The target was the Rho-binding antiterminator from Christiangramia, or possibly one domain of it: MNVQQLFDTLFSLFRNGKKIHIFYVEKRLRFGKYHVLHLDDCELLPDESGRVEIGRGNDVDTILTQANQEYENVKLCQECCESDKPKLKA

The starting binder was an antibody Fv, with each chain numbered sequentially: VH: DVQLVESGGGLVQPGGSRKLSCAASGFTSNRGTTHWVRQAPEMGLEWVAYITLRNGRIYYGDTVKGRFTISRDNPKNTLFLQMTSLRSEDTAMYYCARIEYPDDDPDILKAYWGQGTSVTVSS VL: NIMLTQSPSSLAVSAGERVTMSCKSTQSLSSPYFPNIELAWYQQKPGQSPKLLIYWASNRASGVPDRFTGSGSGTDFTLTINSVQPEDLAVYYCHQSNYGHTFGGGTKLEIK

The two are predicted to dock like this:
């Protein structure tokens, strides 16, 4: 890792904004109606066999767009994406 | 079989400190949240704080943020509330509550409450 | 902050009567992004800790008699007790956890 790569890494960790997360979609279709999207640190995140990585970032709207390319009717997990955390939507 | 038991309440002077405990037993799910909820005399319920059972995510109510610290000891199945800079308005019955999502049906929610422990902040 | 306003503050009815009580939120608890309206109803009998009756606006918790029904969406929510029993003497609280955690002020139910 050169000096610029180290600086870029440190700058991304020193942030005024949101942390980068890995986003997962549950393979299970709940109530026959929807799949649930989780952050990587979610209390309710299924084990590896029950989930699919869908994207990485800090913008849930972008990730939902990616998820909707593969799944119908994706909802956010209320535990990890609730209003008590930085808002993920306008 | 399941049980939540609070302890550590009592009389304390303003500005003082107190640590509450909530011992959990008989629970089989490790996914969910545990909470402190308080009820002042002749008042309604007020949410105080929670911590998630597995990942340890914490949130505080605005009236206690900066003065109270929630923590846990997972090997002992015990939840704590460290209270500092106590005021008369902190006088309340303090309940421990546990919200679980069963591993085999995450669309069912179960809630359990202890019997409470009383804290009186008096000059 | 979201406030929950419960009405009436108290009421008294005879056993067997139908009771309806209201919980109103200052903001909608409905969202196109989340699957559930996290509006709950708790029963607190004299000298006891709260007990969950209804979660997600309309789901009856395990062991709760079917005379208890929750309904509503958006900002307006209702708890109905279809045929009140003497053991239903309690204060009833609504609670939301969509945006922080808020309890309503409670509705005290007395049996004549």
């Amino acid at each position: 890792m050169n000096v610029q790569q180290l600086f870029d890494t440190l700058f991304s960790l020193f942030r005024n904004g949101k942390k980068i997360h890995i986003f997962y979609v549950e393979k299970r279709l709940r109530f026959g109606k929807y799949h649930v999207l989780h952050l990587d640190d979610c209390e309710l995140l299924p084990d590896e066999s029950g989930r699919v990585e869908i994207g990485r970032g800090n913008d849930v709207d972008t990730i939902l767009t990616q998820a909707n390319q593969e799944y119908e009717n994706v909802k956010l997990c209320q535990e990890c994406c609730e209003s008590d955390k930085p808002k993920l939507k306008a | 079989d399941v049980q939540l038991v609070e302890s550590g309440g009592g009389l304390v002077q303003p500005g003082g400190s107190r640590k509450l405990s909530c011992a959990a037993s008989g629970f089989t799910s490790n996914r969910g949240t545990t909470h402190w909820v308080r009820q002042a005399p002749e008042m309604g319920l007020e949410w105080v704080a929670y911590i998630t059972l597995r990942n340890g995510r914490i949130y505080y109510g605005d009236t206690v943020k900066g003065r109270f610290t929630i923590s846990r000891d997972n090997p002992k199945n015990t939840l704590f509330l460290q209270m500092t800079s106590l005021r008369s308005e902190d006088t309340a019955m303090y309940y421990c509550a546990r919200i679980e999502y069963p591993d085999d049906d995450p669309d069912i929610l179960k809630a359990y409450w202890g019997q409470g422990t009383s804290v009186t902040v008096s000059s | 902050n979201i406030m929950l306003t419960q009405s009436p503050s108290s009421l008294a009815v005879s056993a067997g009567e139908r009771v309806t009580m209201s919980c109103k939120s200052t903001q909608s608890l409905s969202s196109p992004y989340f699957p559930n309206i996290e509006l709950a109803w708790y029963q607190q009998k004299p000298g006891q800790s709260p007990k969950l009756l209804i979660y997600w606006a309309s789901n009856r918790a395990s062991g709760v008699p079917d005379r208890f029904t929750g309904s509503g969406s958006g900002t307006d929510f209702t708890l109905t007790i279809n045929s009140v029993q003497p053991e239903d003497l309690a204060v009833y609280y609504c609670h939301q956890s969509n945006y922080g955690h808020t309890f309503g002020g409670g509705t005290k139910l007395e049996i004549k």

The site consisted mostly of target loops. Heavy CDR-H1 and CDR-H2 met the acidic stretch from Asp41 to Leu45, while CDR-H3 lay against Arg28, Arg30, Phe31 and Leu44. Light CDR-L1 ran along the target from Lys75 to Cys81 and reached Leu64 in a helix. Below, binder residues are labelled heavy or light, and the parent sequence is the best design available at each step. All structures and changes in binding came from computation, not from measurement.

Against the parent sequence, light p.Phe34Tyr likely tied on binding. This CDR-L1 ring still packed on target Leu76, Cys77 and Gln78, but exchanged packing on Cys81 for hydrogen bonds to the backbone of Cys81 and Ser83. Light Trp56 also gained contact with target Phe31. The new contacts brought no evident net benefit, and the parent was kept.

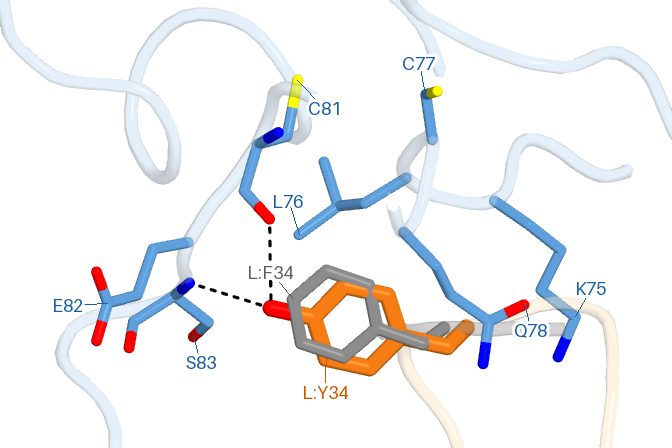
Light p.Phe34Tyr beside target Leu76, Gln78, Cys81 and Ser83, with the old side chain gray, the new one orange and target residues blue. Throughout, dashed lines are the polar contacts of just the one model drawn; the text counts only contacts that most of the models share.

Per the model, heavy p.Asn55Gln probably left recognition of the target intact. In CDR-H2, the asparagine had hydrogen-bonded to the backbone of target Asp41 and Cys42. The longer glutamine instead packed on Asp41 and Glu43, while its own backbone still bonded to Glu43. The lost bonds appeared dispensable, but the mutation was not adopted.

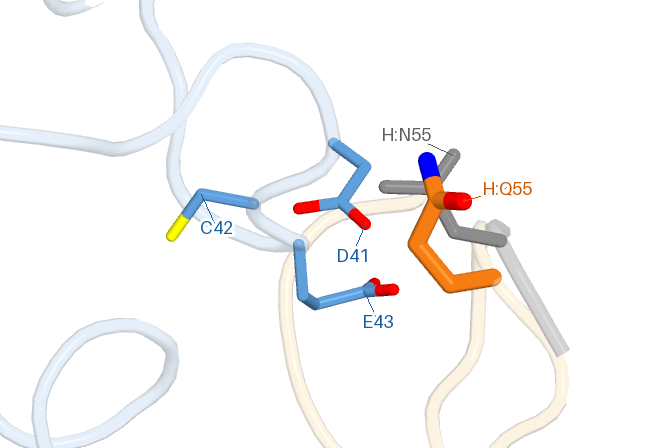
Heavy p.Asn55Gln with target Asp41, Cys42 and Glu43.

Adding heavy p.Arg57Lys was expected to make binding no different. The CDR-H2 arginine had formed a salt bridge with target Asp41 and a hydrogen bond to the backbone of Glu79, whereas lysine only grazed Asp41. The tie suggested that these interactions contributed little, and arginine remained.

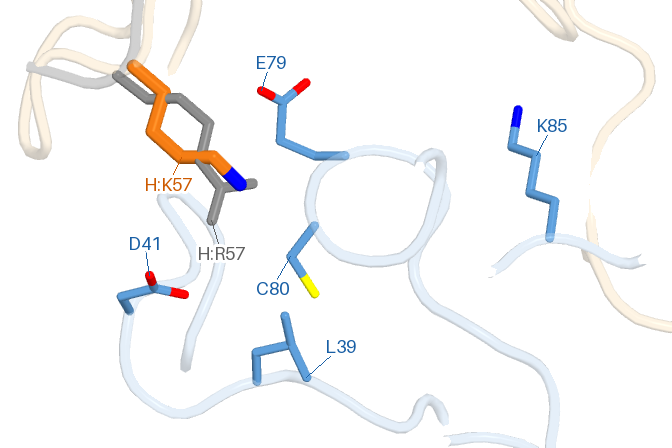
Heavy p.Arg57Lys near target Asp41 and Glu79.

With heavy p.Tyr50Leu and p.Arg57Pro in place, both in CDR-H2, the target was predicted to be engaged worse than by the parent sequence. Heavy Tyr50 had made only marginal contact with target Glu79 and Lys85, and the mutant could not be placed reliably. Since lysine had already relinquished the arginine's bonds without penalty, the backbone restriction of proline or the loss of the aromatic ring seemed likelier causes. Neither mutation was retained.

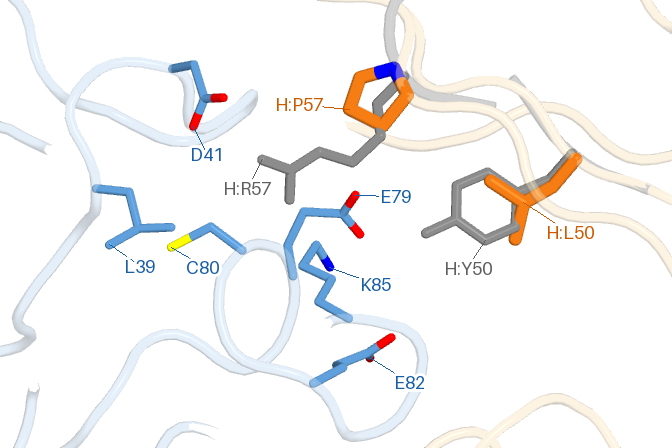
Heavy p.Tyr50Leu and p.Arg57Pro overlaid on the parent's pose, near target Asp41, Glu79 and Lys85.

The predicted affinity of heavy p.Thr52Arg combined with light p.Tyr33Arg was an improvement over the parent sequence. In CDR-H2, threonine had packed on and hydrogen-bonded to target Glu43; arginine formed salt bridges with Glu43 and Glu79. In CDR-L1, the other arginine gave up the tyrosine's packing on target Leu64 for a salt bridge with Asp61, while preserving the packing and backbone pairing with Leu76.

The pose shifted, bringing heavy Tyr101 onto target Glu79 and costing heavy Arg31, Arg54 and Asn55 some hydrogen bonds. Long, positive side chains plausibly suited this acidic surface, although the gain could not be divided between them. The double mutant became the parent sequence.

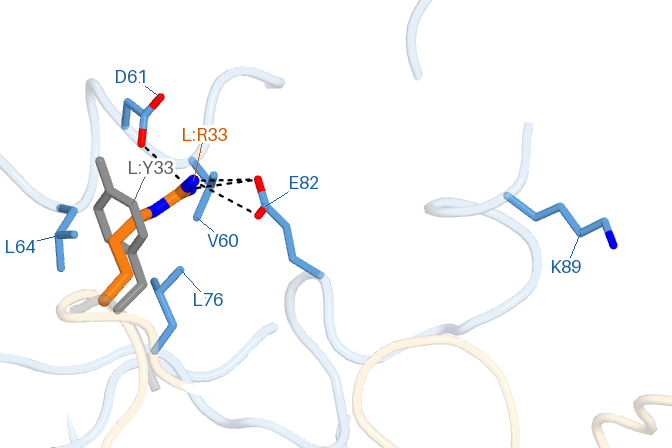
Light p.Tyr33Arg with target Asp61, Leu64 and Leu76.

Against this new parent, light p.Phe34Tyr likely lost on binding by a wide margin. The phenylalanine still lay on target Leu76, Cys77, Gln78 and Cys81, but the mutant had no dependable pose and was discarded. The same mutation had been neutral earlier, so the shifted interface may have been less able to accommodate a hydroxyl, though no contact demonstrated this.

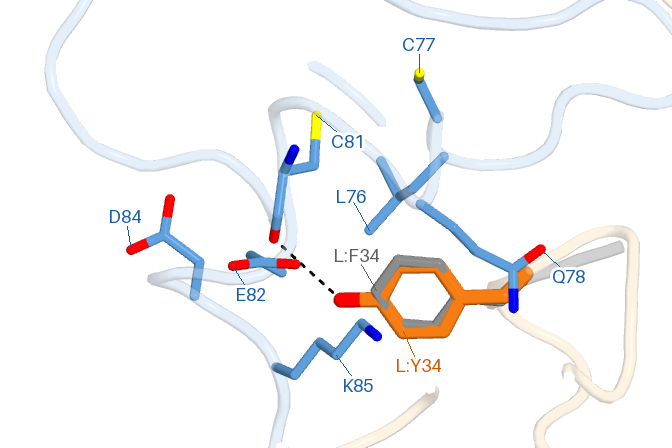
Light p.Phe34Tyr among target Leu76, Cys77, Gln78 and Cys81.

According to the model, light p.Phe34Ile probably impaired recognition severely. Isoleucine packed on target Gln78 and Glu82, abandoning Leu76, Cys77 and Cys81. The binder moved, recovering some heavy-chain hydrogen bonds but separating light Tyr99 from target Leu88. A short, branched hydrophobe apparently could not replace the flat ring, and phenylalanine was kept.

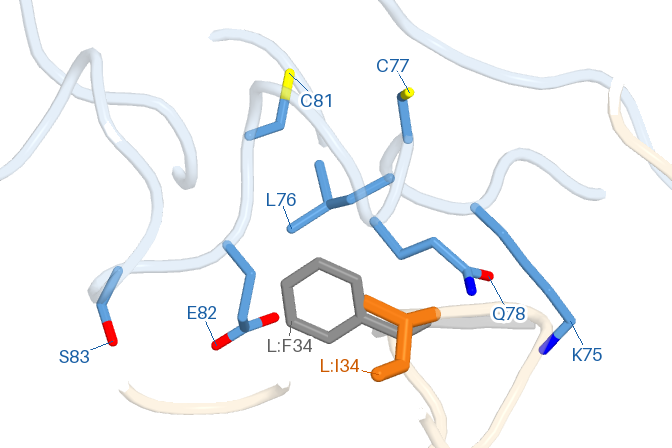
Light p.Phe34Ile with target Leu76, Gln78, Cys81 and Glu82.

Introducing heavy p.Arg31Asn and p.Arg52Tyr was expected to make binding much weaker. Heavy Arg31, in CDR-H1, had packed on target Leu44, and heavy Arg52 had bridged Glu43 and Glu79. No reliable pose emerged. Removing positive charge beside an acidic loop was a plausible explanation, but the mutations were not separated, and both were dropped.

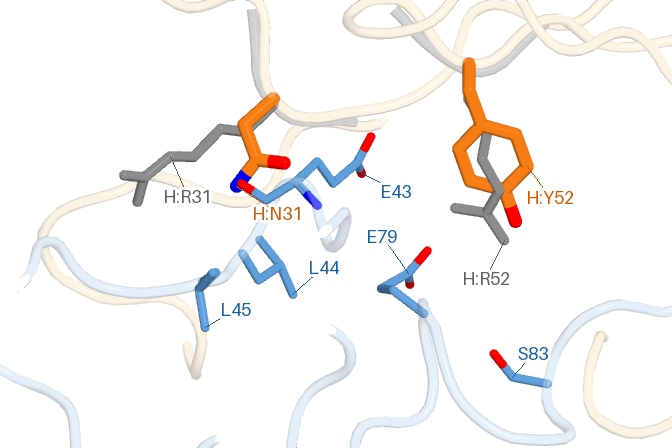
Heavy p.Arg31Asn and p.Arg52Tyr overlaid on the parent's pose, near target Glu43, Leu44 and Glu79.

With heavy p.Tyr101Phe and light p.Arg33Asp in place, modelled engagement was far worse than for the parent sequence. The CDR-H3 tyrosine had packed on target Leu44 and Glu79 and hydrogen-bonded to the latter. Phenylalanine lacked its hydroxyl, while aspartate put a negative charge where arginine had paired with target Asp61. Either could have contributed, and the mutant, whose placement was uncertain, was set aside.

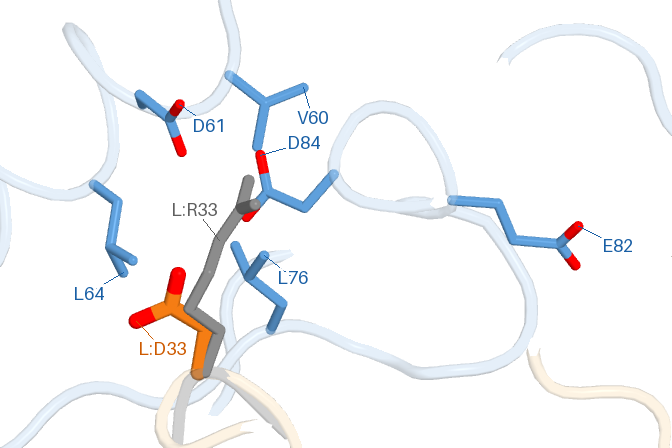
Light p.Arg33Asp near target Asp61, Leu64 and Leu76.

For heavy p.Tyr101Arg together with light p.Pro32Leu, computed affinity showed a large decline from the parent sequence. The first removed the ring lying on target Leu44 and Glu79. The second replaced a rigid CDR-L1 proline whose backbone bonded to target Lys75. Lost packing or a looser loop might have been responsible, but no trustworthy pose was available to distinguish them. The parent was unchanged.

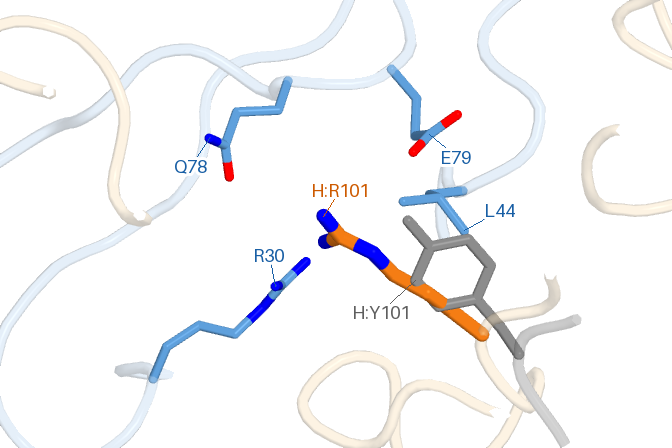
Heavy p.Tyr101Arg near target Leu44 and Glu79.

Relative to the parent sequence, light p.Arg33Ser likely lost heavily on binding. The mutant had no convincing pose and was not kept. Serine was too short and lacked the charge to reproduce the salt bridge with target Asp61, and it offered little packing against Leu76. This single mutation showed that the side chain mattered in the model, possibly for its size as well as its charge, since tyrosine had also packed there.

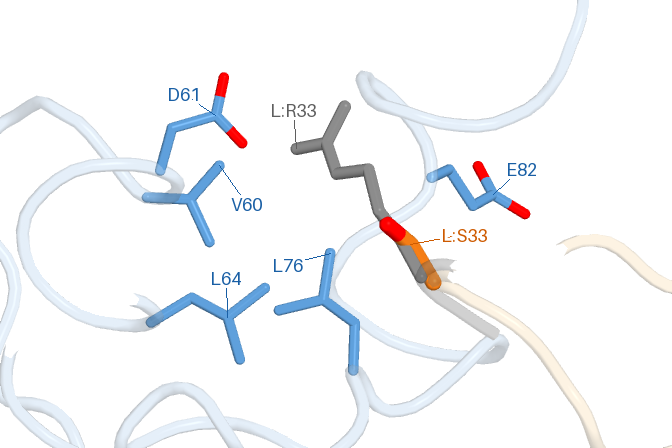
Light p.Arg33Ser with target Asp61 and Leu76.

Per the model, heavy p.Arg31Val with light p.Asn98Arg probably impaired recognition. Valine packed on target Glu43 rather than Leu44. In CDR-L3, asparagine had brushed target Lys85, and arginine found no lasting partner. As the pose shifted, heavy Leu53 and Arg54 gained backbone bonds to target Glu43, but heavy Arg52 lost its salt bridge there and light Tyr99 left target Leu88. Neither mutation could be blamed alone, and neither was carried forward.

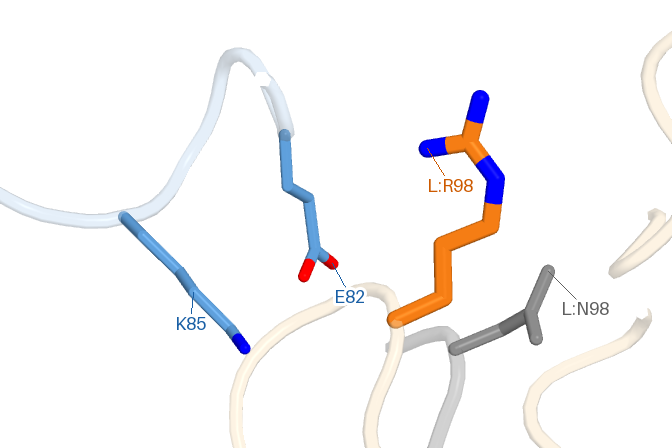
Light p.Asn98Arg near target Glu82 and Lys85.

Adding light p.Phe34Thr was expected to weaken binding greatly. Small, polar threonine presumably could not cover the surface of target Leu76, Cys77, Gln78 and Cys81 as the ring had, although the mutant's pose was too uncertain to confirm it. Phenylalanine again stayed.

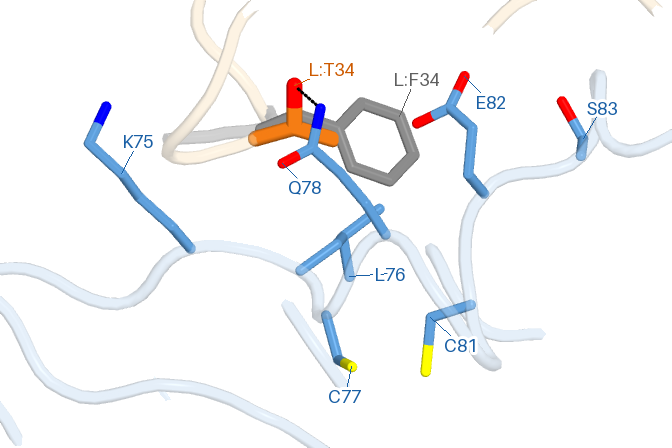
Light p.Phe34Thr beside target Leu76, Cys77, Gln78 and Cys81.

With heavy p.Leu53Tyr in place, the target was predicted to be engaged far better than by the parent sequence. The CDR-H2 leucine had no persistent target contact, and tyrosine bonded to target Glu43 only through its backbone. In the shifted pose, heavy Arg31 gained a salt bridge with target Glu26 and a hydrogen bond to the backbone of Leu44, despite approaching the like-charged Arg30.

Meanwhile, heavy Gly32 lost a backbone bond and heavy Arg52 its salt bridge, both to target Glu43, and heavy Tyr101 lost its hydrogen bond to Glu79. The ring's own contacts did not explain the gain, which may have arisen from reseating the neighbouring loops. This mutant became the parent sequence.

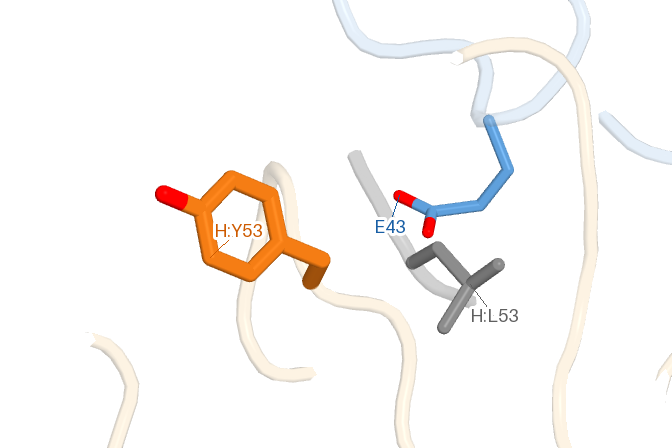
Heavy p.Leu53Tyr beside target Glu43, with the earlier binder overlaid on the new pose.

The predicted affinity of heavy p.Asp107Phe marked a steep decline from the parent sequence. This CDR-H3 aspartate had packed on target Phe31 and hydrogen-bonded to its backbone. Phenylalanine packed on Arg30 and Phe31 but could not form that bond. Heavy Arg31 also lost its bonds to target Glu26 and Leu44, and new hydrogen bonds to Glu43 and Leu45 evidently did not compensate. A small acid seemed better suited to this arginine-rich loop, and it was retained.

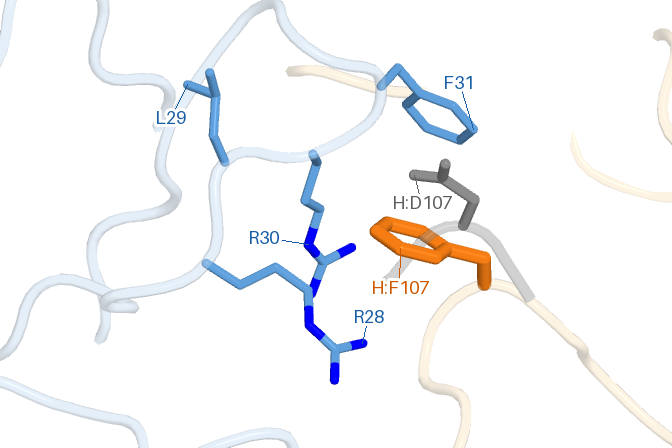
Heavy p.Asp107Phe with target Arg28, Arg30 and Phe31.

The best design overall carried heavy p.Thr52Arg, heavy p.Leu53Tyr and light p.Tyr33Arg. It was predicted to bind far better than the starting Fv, with moderate confidence in its interface. Its sequence was: VH: DVQLVESGGGLVQPGGSRKLSCAASGFTSNRGTTHWVRQAPEMGLEWVAYIRYRNGRIYYGDTVKGRFTISRDNPKNTLFLQMTSLRSEDTAMYYCARIEYPDDDPDILKAYWGQGTSVTVSS VL: NIMLTQSPSSLAVSAGERVTMSCKSTQSLSSPRFPNIELAWYQQKPGQSPKLLIYWASNRASGVPDRFTGSGSGTDFTLTINSVQPEDLAVYYCHQSNYGHTFGGGTKLEIK

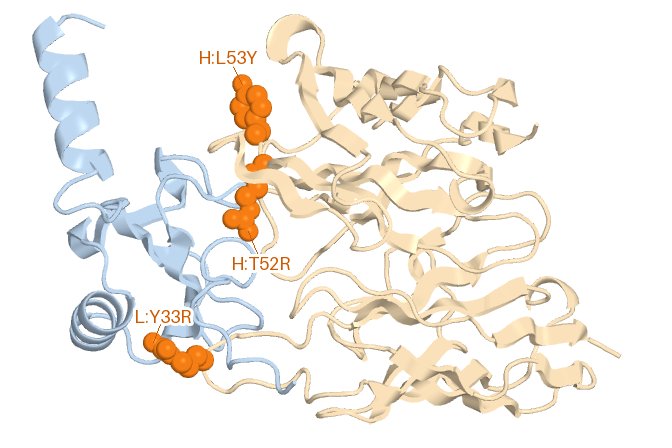
The final complex, with the target pale blue, the binder pale orange and side chains differing from the start shown as orange spheres.

Taken together, the predictions favored long, positive side chains facing the target's acids: light Arg33 at Asp61, heavy Arg52 at Glu79 and Glu82 in the final pose, and heavy Arg31 at Glu26. Of these, only light Arg33 was tested alone. They also favored phenylalanine at light 34 over the target's Leu76 to Cys81 segment, aspartate at heavy 107 against the Phe31 backbone, and tyrosine at heavy 53, whose benefit appeared indirect. Heavy 55 and 57 accepted conservative changes in the starting design.

The changes to avoid were a short side chain at light 33, a smaller or hydroxylated one at light 34, and a bulky hydrophobe at heavy 107. Replacing heavy Tyr50, heavy Tyr101 or light Pro32 was disfavored only in combination with other mutations. Finally, a substitution predicted to be harmless in one pose could not be assumed harmless once the binder had moved.